Scientist: The target is a proteinase inhibitor from a flowering plant (Mesangiospermae): MGDECQGKNSWPELVGFDGQTAAARIESENPNVNAIVVQEGFNVTTDYRCDRVWVWVSKAGKVTETPIIG

The starting nanobody, numbered sequentially along its chain, is: QVQLQESGGGLVQAGGSLTLSCAVSGLTSSRDAVGWFRQAPGKEREFVAAILWRPGDTYYTDSVKGRFTISRDNAKNTVFLQMNSLKPEDTAVYYCAAADFSSRPISLLERDFDYWGQGTQVTVSS

Predicted complex (target, then binder):
């Protein structure tokens, strides 16, 4: 049904960035979300949230996939 | 100032259960995370589980999902890791760690946890 996720919802340009840098930029560009840095191989909650962006990083701390609201 | 003390480690047979406790003092943040990391001999320390300041906001590494449960008491003084169906590969030193995210993005990476306990040994015999 119609969703309420407001503002920018995807950051393909941040793939390869340092995770903390990417997370800070995401929060700057959409003040309605929290960006959460997690390492590849972690599991995350199964719910969907308009106020959250997962920032998946490699072992070296670099973003490995497009951060998206969820 | 912020102190973490692990307890509950020991020797247990494969298939058994163990509960680790982490007593947390001095952490005054309303946006914190407390988690468990482990380091097996000859391996890098790895994330196991974390619980954020919100009830039910928990995270687990794939290898422990469905077997381990992290929880936090009402006073937020103690964080527990219930470990069921233990396997020899769970043998490691388990570290409690905490982070304050009041002024920076949330991160579950080892390097972003600010406070660490001394570790407690868990040994799972076959």
């Amino acid at each position: 049904m119609g969703d309420e996720c407001q503002g920018k919802n995807s950051w393909p340009e941040l793939v390869g960035f340092d995770g903390q840098t990417a997370a800070a930029r995401i929060e700057s560009e959409n003040p309605n979300v929290n960006a959460i840095v997690v390492q590849e191989g972690f599991n995350v909650t199964t719910d969907y949230r308009c106020d959250r962006v997962w920032v998946w990083v490699s072992k070296a701390g670099k973003v490995t996939e497009t951060p998206i609201i969820g | 100032q912020v102190q973490l003390q692990e307890s509950g480690g020991g020797l247990v047979q494969a298939g058994g259960s163990l509960t680790l406790s982490c007593a947390v003092s001095g952490l005054t943040s309303s946006r914190d995370a407390v988690g468990w990391f482990r380091q097996a001999p000859g391996k890098e320390r790895e994330f196991v589980a974390a619980i954020l300041w919100r009830p039910g906001d928990t995270y687990y590494t794939d290898s422990v999902k469905g077997r381990f449960t992290i929880s936090r008491d009402n006073a937020k003084n103690t964080v527990f890791l219930q470990m069921n169906s233990l396997k020899p590969e769970d043998t490691a030193v388990y570290y409690c760690a905490a982070a304050d995210f009041s002024s920076r993005p949330i991160s579950l990476l080892e390097r972003d946890f600010d406070y660490w306990g001394q570790g407690t040994q868990v040994t799972v015999s076959s």

Colleague: All structures and effects on binding here are computed predictions, not measurements.

Scientist: The first mutant is S107H, in the binder's CDR3, where Ser107 rests against the target's Val37. How does it fare?

Colleague: It scores far below the parent sequence, and no reliable binding pose is predicted. A histidine ring may be too bulky for this spot.

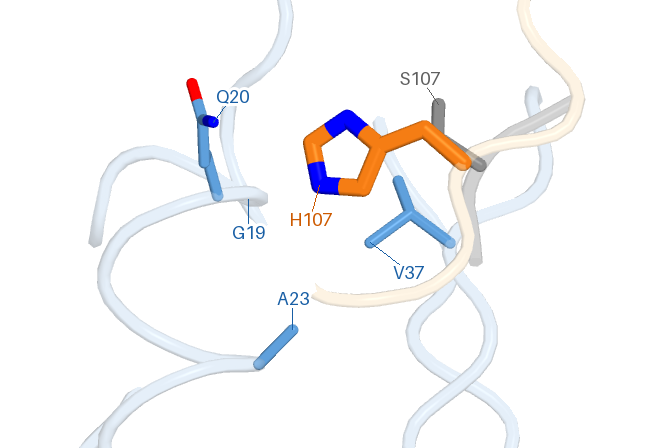
S107H near the target's Gly19, Gln20, Ala23 and Val37, with the old side chain gray, the new one orange and target residues blue. These views use one predicted model apiece and draw its polar contacts as dashes; the text follows the consensus of the predictions, so the two can differ.

Scientist: What about P105N? This CDR3 proline lies on Ala23 and Ala24 of the target's helix.

Colleague: That scores below the parent. Asn105 keeps Ala23 and hydrogen-bonds to the target's Glu27, but loses Ala24. A compact, nonpolar ring probably suits the alanine patch better than an amide.

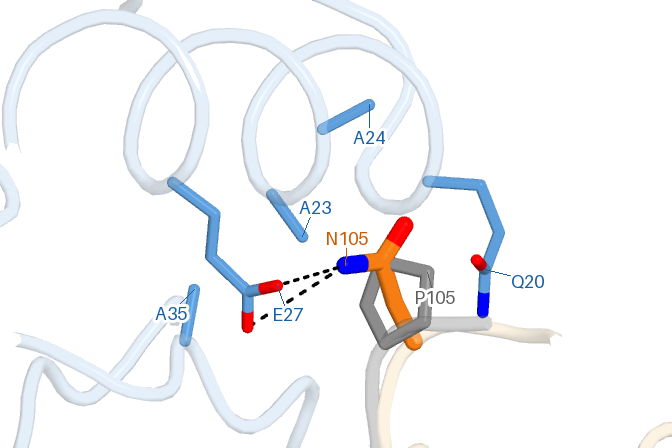
P105N beside the target's Ala23, Ala24 and Glu27.

Scientist: And P105K, replacing the same proline on those alanines?

Colleague: It also falls below the parent. Lys105 touches both alanines, forms a salt bridge with the target's Glu27 and makes a backbone hydrogen bond to Gln20. Those additions may not repay the cost of fixing a long, flexible side chain in place.

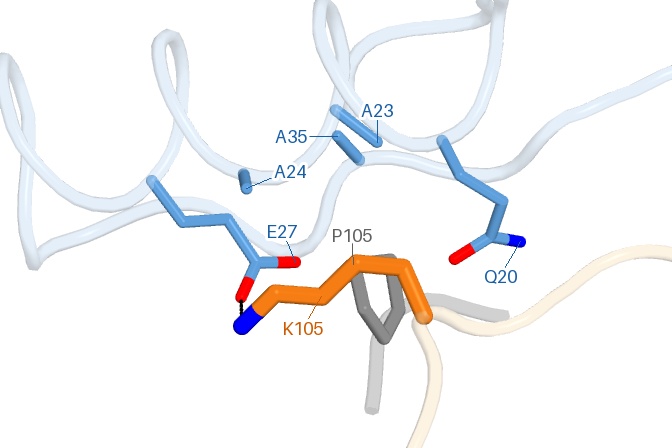
P105K beside the target's Gln20, Ala23, Ala24 and Glu27.

Scientist: Then P105A leaves only a methyl group where the ring meets the helix.

Colleague: It scores about level with the parent, so proline stays. Ala105 only grazes the target's Gln20, Ala23 and Ala35. Being small seems to matter more here than the ring itself.

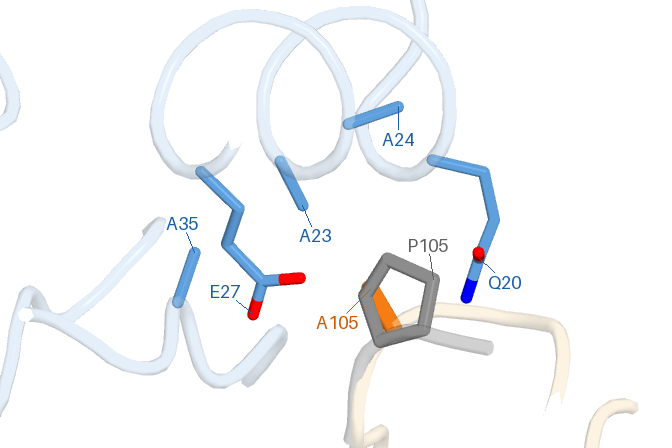
P105A near the target's Gln20, Ala23 and Ala35.

Scientist: Next is D57R+L108V. Asp57 in CDR2 has no lasting target contact. Leu108 in CDR3 pairs its backbone with the target's Val37 and packs against Val38 and Phe42.

Colleague: The pair scores far below the parent, with no dependable pose. Valine might be too short for that hydrophobic patch, or the charge reversal might be disruptive; the effects can't be separated.

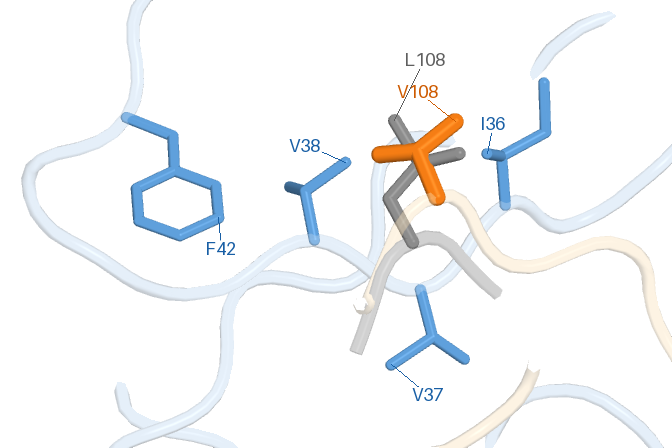
L108V near the target's Val37, Val38 and Phe42.

Scientist: What does L108N do to the leucine's hold on Val37, Val38 and Phe42?

Colleague: This mutant lands far below the parent. Asn108 merely brushes the target's Gln20 and Val37, and the pose shifts. The binder's Pro105 leaves the alanines and Leu109 leaves Val37, while CDR1 and CDR2 find new contacts. I infer that a nonpolar side chain at 108 anchors the loop.

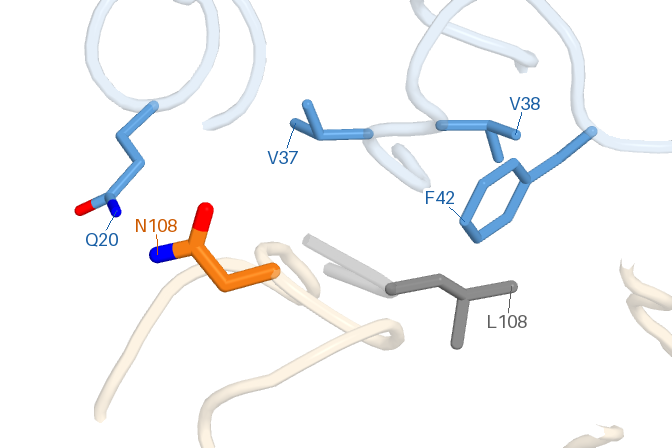
L108N near the target's Gln20, Val37, Val38 and Phe42.

Scientist: Now Y59H+P105R. Tyr59 in CDR2 leans on the target's Trp54, and Pro105 on the helix alanines.

Colleague: Together they score far below the parent and yield no trustworthy pose. Arginine would fit the pattern of longer residues faring poorly at 105, but the histidine could contribute too.

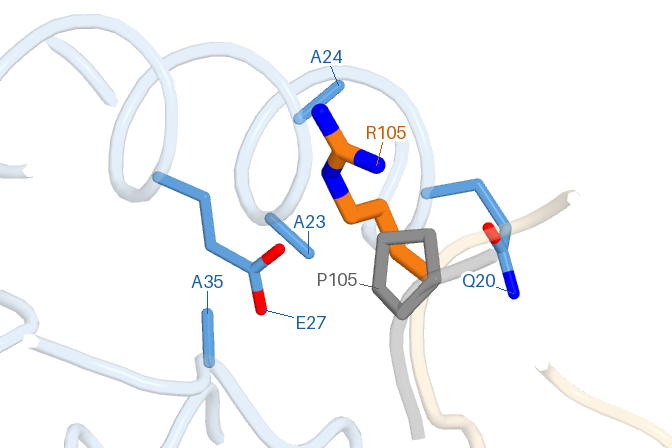
P105R near the target's Ala23, Ala24 and Glu27.

Scientist: How about Y59G, which removes the ring lying on the target's Trp54?

Colleague: It scores above the parent and becomes the new parent sequence. Gly59 just skims the target's Asn43 and Val44. Elsewhere, the binder's Arg31 gains a salt bridge to Glu27, its Leu52 packs on Ile36, and its Trp53 on Asn34. Removing the tyrosine probably lets CDR1 and CDR2 settle against the target.

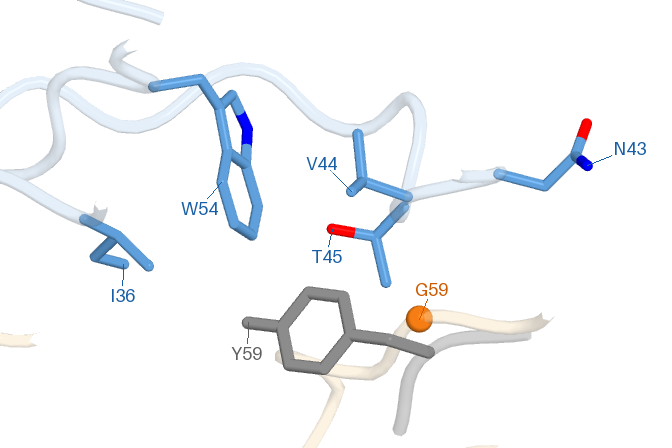
Y59G near the target's Ile36, Asn43, Val44 and Trp54.

Scientist: On that background comes S107N. The serine now has only a light contact with the target's Val37.

Colleague: The result is below the parent. Asn107 hydrogen-bonds to the target's Gln20 and packs against Val37, but the binder's Leu109 loses Val37. The larger residue may disturb its neighbour's seating.

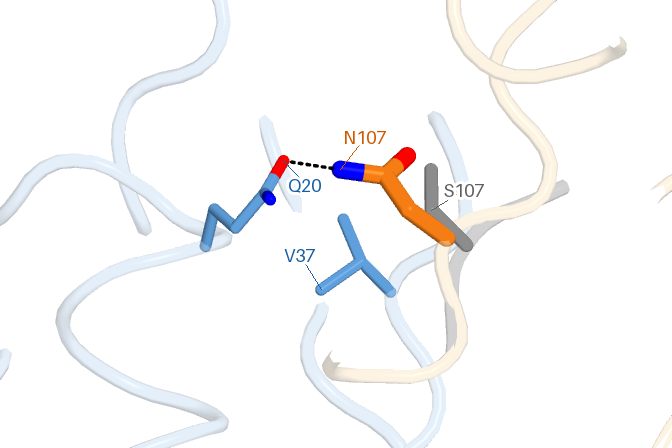
S107N beside the target's Gln20 and Val37.

Scientist: Take R54E+G59Y. The binder's Arg54, in CDR2, forms a salt bridge with the target's Asp51 but lies near the like-charged Arg49. Gly59 skims Asn43 and Val44.

Colleague: That scores below the parent. Glu54 finds no stable partner, and Tyr59 packs on the target's Ile36 and Trp54. The contacts that the binder's Arg31, Leu52 and Trp53 gained with glycine disappear. This fits tyrosine holding the loops away, though the lost salt bridge may also count.

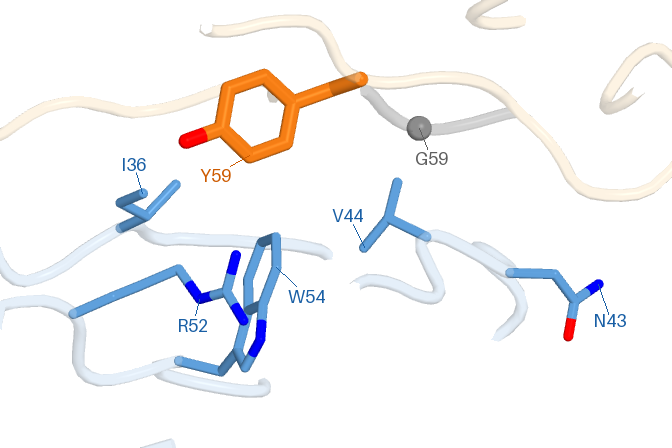
G59Y near the target's Ile36, Asn43, Val44 and Trp54.

Scientist: And D57A? In this parent, the binder's Asp57 forms a salt bridge with the target's Arg52.

Colleague: The two score much the same, so aspartate stays. Ala57 packs on the target's Trp54, and the binder's Pro55 reaches Asn34, Ile36 and Arg52. Meanwhile the binder's Trp53 loses Asn34, and its Arg54 moves from Arg49 and Asp51. CDR2 seems to trade one set of contacts for a comparable one.

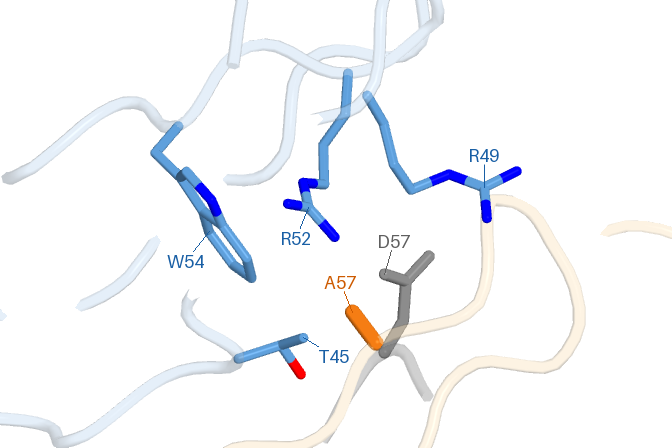
D57A near the target's Thr45, Arg49, Arg52 and Trp54.

Scientist: What about I106V in CDR3? Ile106 packs on the target's Asn34 and Ile36 and pairs its backbone with Val37.

Colleague: It scores on a par with the parent and isn't kept. Val106 loses Asn34 but retains Ile36 and the backbone bond. Both residues are beta-branched and suit an extended strand, so the extra carbon appears dispensable.

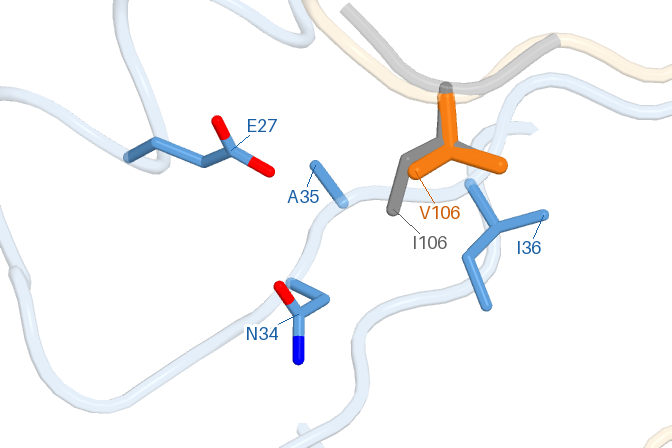
I106V beside the target's Asn34, Ala35 and Ile36.

Scientist: Next, G56P in CDR2, where the glycine makes a backbone hydrogen bond to the target's Thr45.

Colleague: This scores above the parent and is carried forward. Pro56 has no persistent target contact, but the binder's Thr58 now hydrogen-bonds to Thr45 and its Pro55 packs on Arg49. The binder's Trp53 loses Asn34, and Arg54 leaves both Arg49 and Asp51. Proline restricts the backbone, so it may hold the loop in a shape that presents Thr58 well.

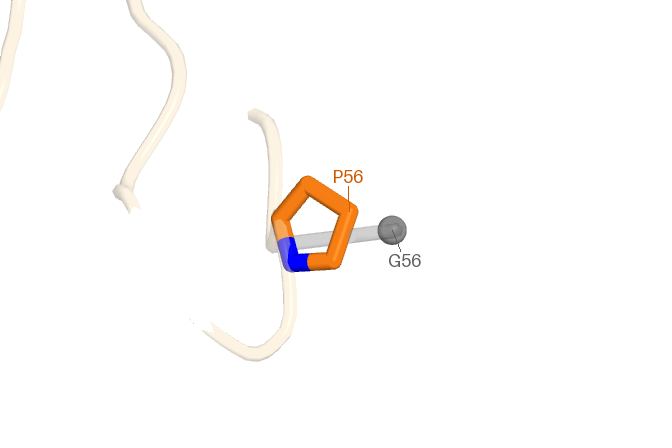
G56P, with the old binder laid onto the new pose and no target residue close enough to be drawn.

Scientist: Then T58I. That CDR2 threonine bonds to the target's Thr45 through both backbone and side chain.

Colleague: It comes in below the parent. Ile58 makes only glancing contact with the target's Asn43, Val44 and Thr45. The binder's Asp57 gains packing on Trp54, while Ile106 loses Asn34. Isoleucine has no hydroxyl, and the backbone pairing goes too, suggesting that this site favors a small polar residue.

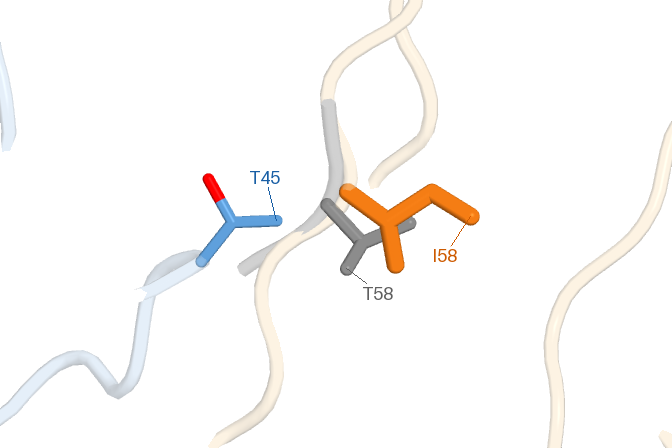
T58I beside the target's Thr45.

Scientist: Now I106V+L108M. Both positions pair their backbones with the target's Val37; Ile106 packs on Asn34 and Ile36, and Leu108 on Val38.

Colleague: The combination scores above the parent and replaces it. Val106 keeps Ile36 and extends its backbone pairing to the target's Ala35. Met108 retains Val37 and Val38 while reaching Phe42 and Trp54. CDR2 adjusts too: Trp53 regains Asn34 and Arg54 returns to Asp51 and Arg49, while Asp57 loses a salt bridge to Arg49 and Thr58 its side-chain bond to Thr45.

Since I106V alone made little difference earlier, methionine is the likelier contributor, perhaps because its flexible chain fits between the aromatic rings. It isn't tested alone, though.

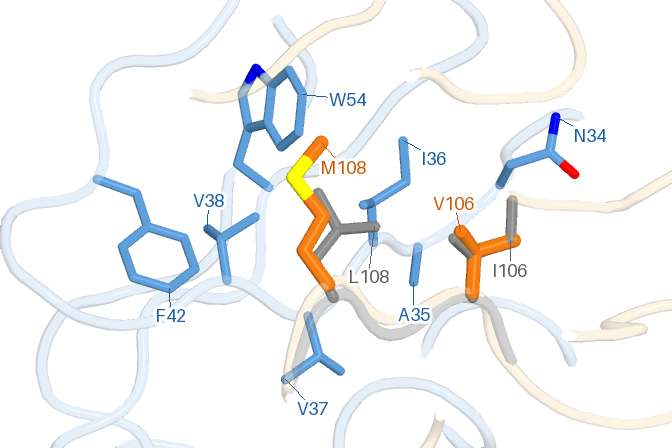
I106V+L108M beside the target's Ala35, Ile36, Val37, Val38, Phe42 and Trp54.

Scientist: How does P105M fare? The proline now touches the target's Gln20 as well as Ala23 and Ala24.

Colleague: It scores below the parent. Met105 keeps those contacts and adds the target's Glu27 and a backbone bond to Gln20. However, the binder's Val106 loses its pairing with Ala35, and Asp112 its hydrogen bond to Gln20. Even a nonpolar residue seems to unsettle the loop if it is long.

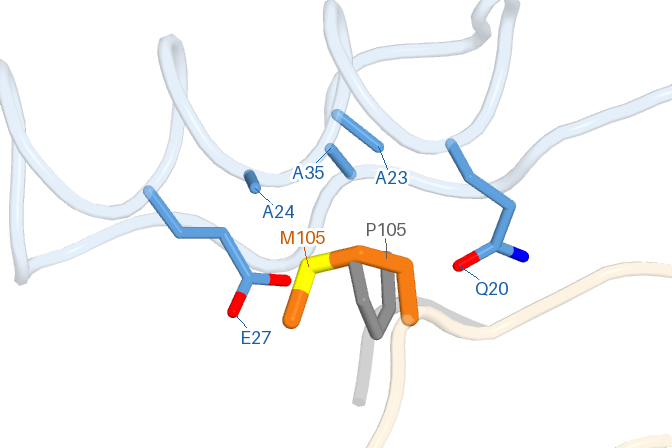
P105M beside the target's Gln20, Ala23, Ala24 and Glu27.

Scientist: And S107A? The serine only brushes the target's Gln20 and Val37.

Colleague: Alanine scores below the parent. Its own light contacts are the same, so they don't explain the drop, but the binder's Met108 loses Phe42 and Leu109 loses the target's Val57. With histidine and asparagine also scoring lower, I suspect serine's small size and hydroxyl together support the loop's shape.

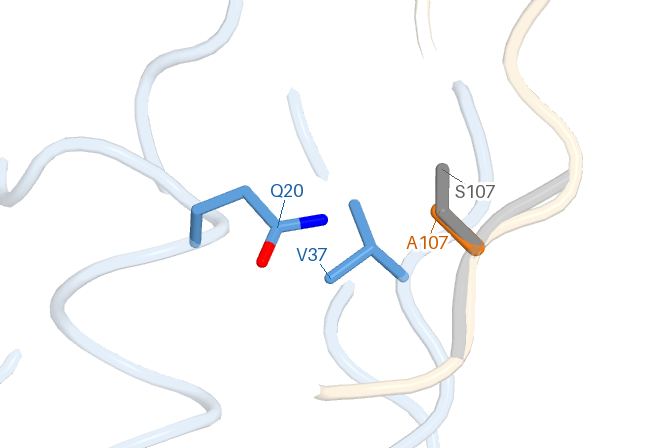
S107A near the target's Gln20 and Val37.

Scientist: What about W53S+V106I? Trp53 in CDR2 rests on the target's Asn34, while Val106 pairs with Ala35 and Val37 and packs on Ile36.

Colleague: It scores about even with the parent, which is retained. Ser53 has no regular contact, but Ile106 picks up Asn34 and keeps the backbone pairing. The binder's Asp57 gains the target's Thr45 and Trp54, while Met108 loses Trp54 and Arg54 leaves Arg49 and Asp51. The tryptophan seems dispensable, at least alongside isoleucine.

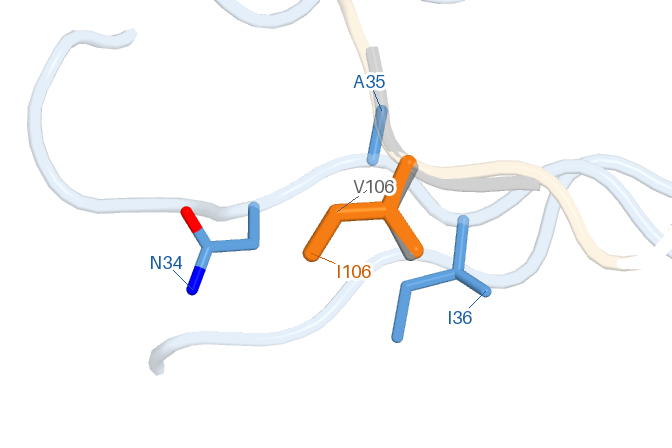
V106I beside the target's Asn34, Ala35 and Ile36.

Scientist: Which design is best overall?

Colleague: The one carrying G56P+Y59G+I106V+L108M. It scores far above the starting nanobody, with a confidently predicted interface: QVQLQESGGGLVQAGGSLTLSCAVSGLTSSRDAVGWFRQAPGKEREFVAAILWRPPDTGYTDSVKGRFTISRDNAKNTVFLQMNSLKPEDTAVYYCAAADFSSRPVSMLERDFDYWGQGTQVTVSS

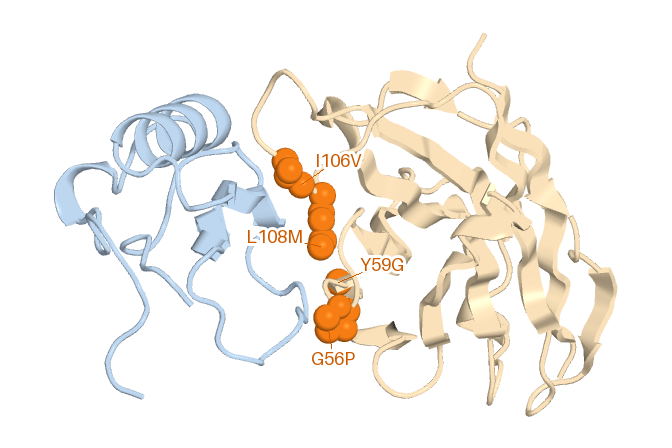
The whole final complex, with the target pale blue, the binder pale orange and side chains that differ from the start as orange spheres.

Scientist: So what does this target want from a binder?

Colleague: The predictions favor a CDR3 that pairs its backbone with the target's Ala35 and Val37 and covers the nearby hydrophobic surface. That means valine or isoleucine at binder position 106 against Ile36, methionine or leucine at 108 against Val38 and Phe42, and Leu109 over Val37, Val38, Gln39 and Val57. Proline or alanine suits 105, facing the helix, and serine suits 107.

In CDR2, they favor proline at 56, glycine at 59, and threonine at 58 to pair with the target's Thr45. Around the edges, the binder's Arg31, Arg54 and Asp57 form salt bridges with the target's Glu27, Asp51 and Arg52, though those from CDR2 appear exchangeable.

They disfavor residues larger than proline at 105, replacing Ser107, a polar residue at 108, isoleucine at 58 and tyrosine at 59. An added hydrogen bond or salt bridge often fails to improve predicted binding, so judge each substitution by how the whole loop sits.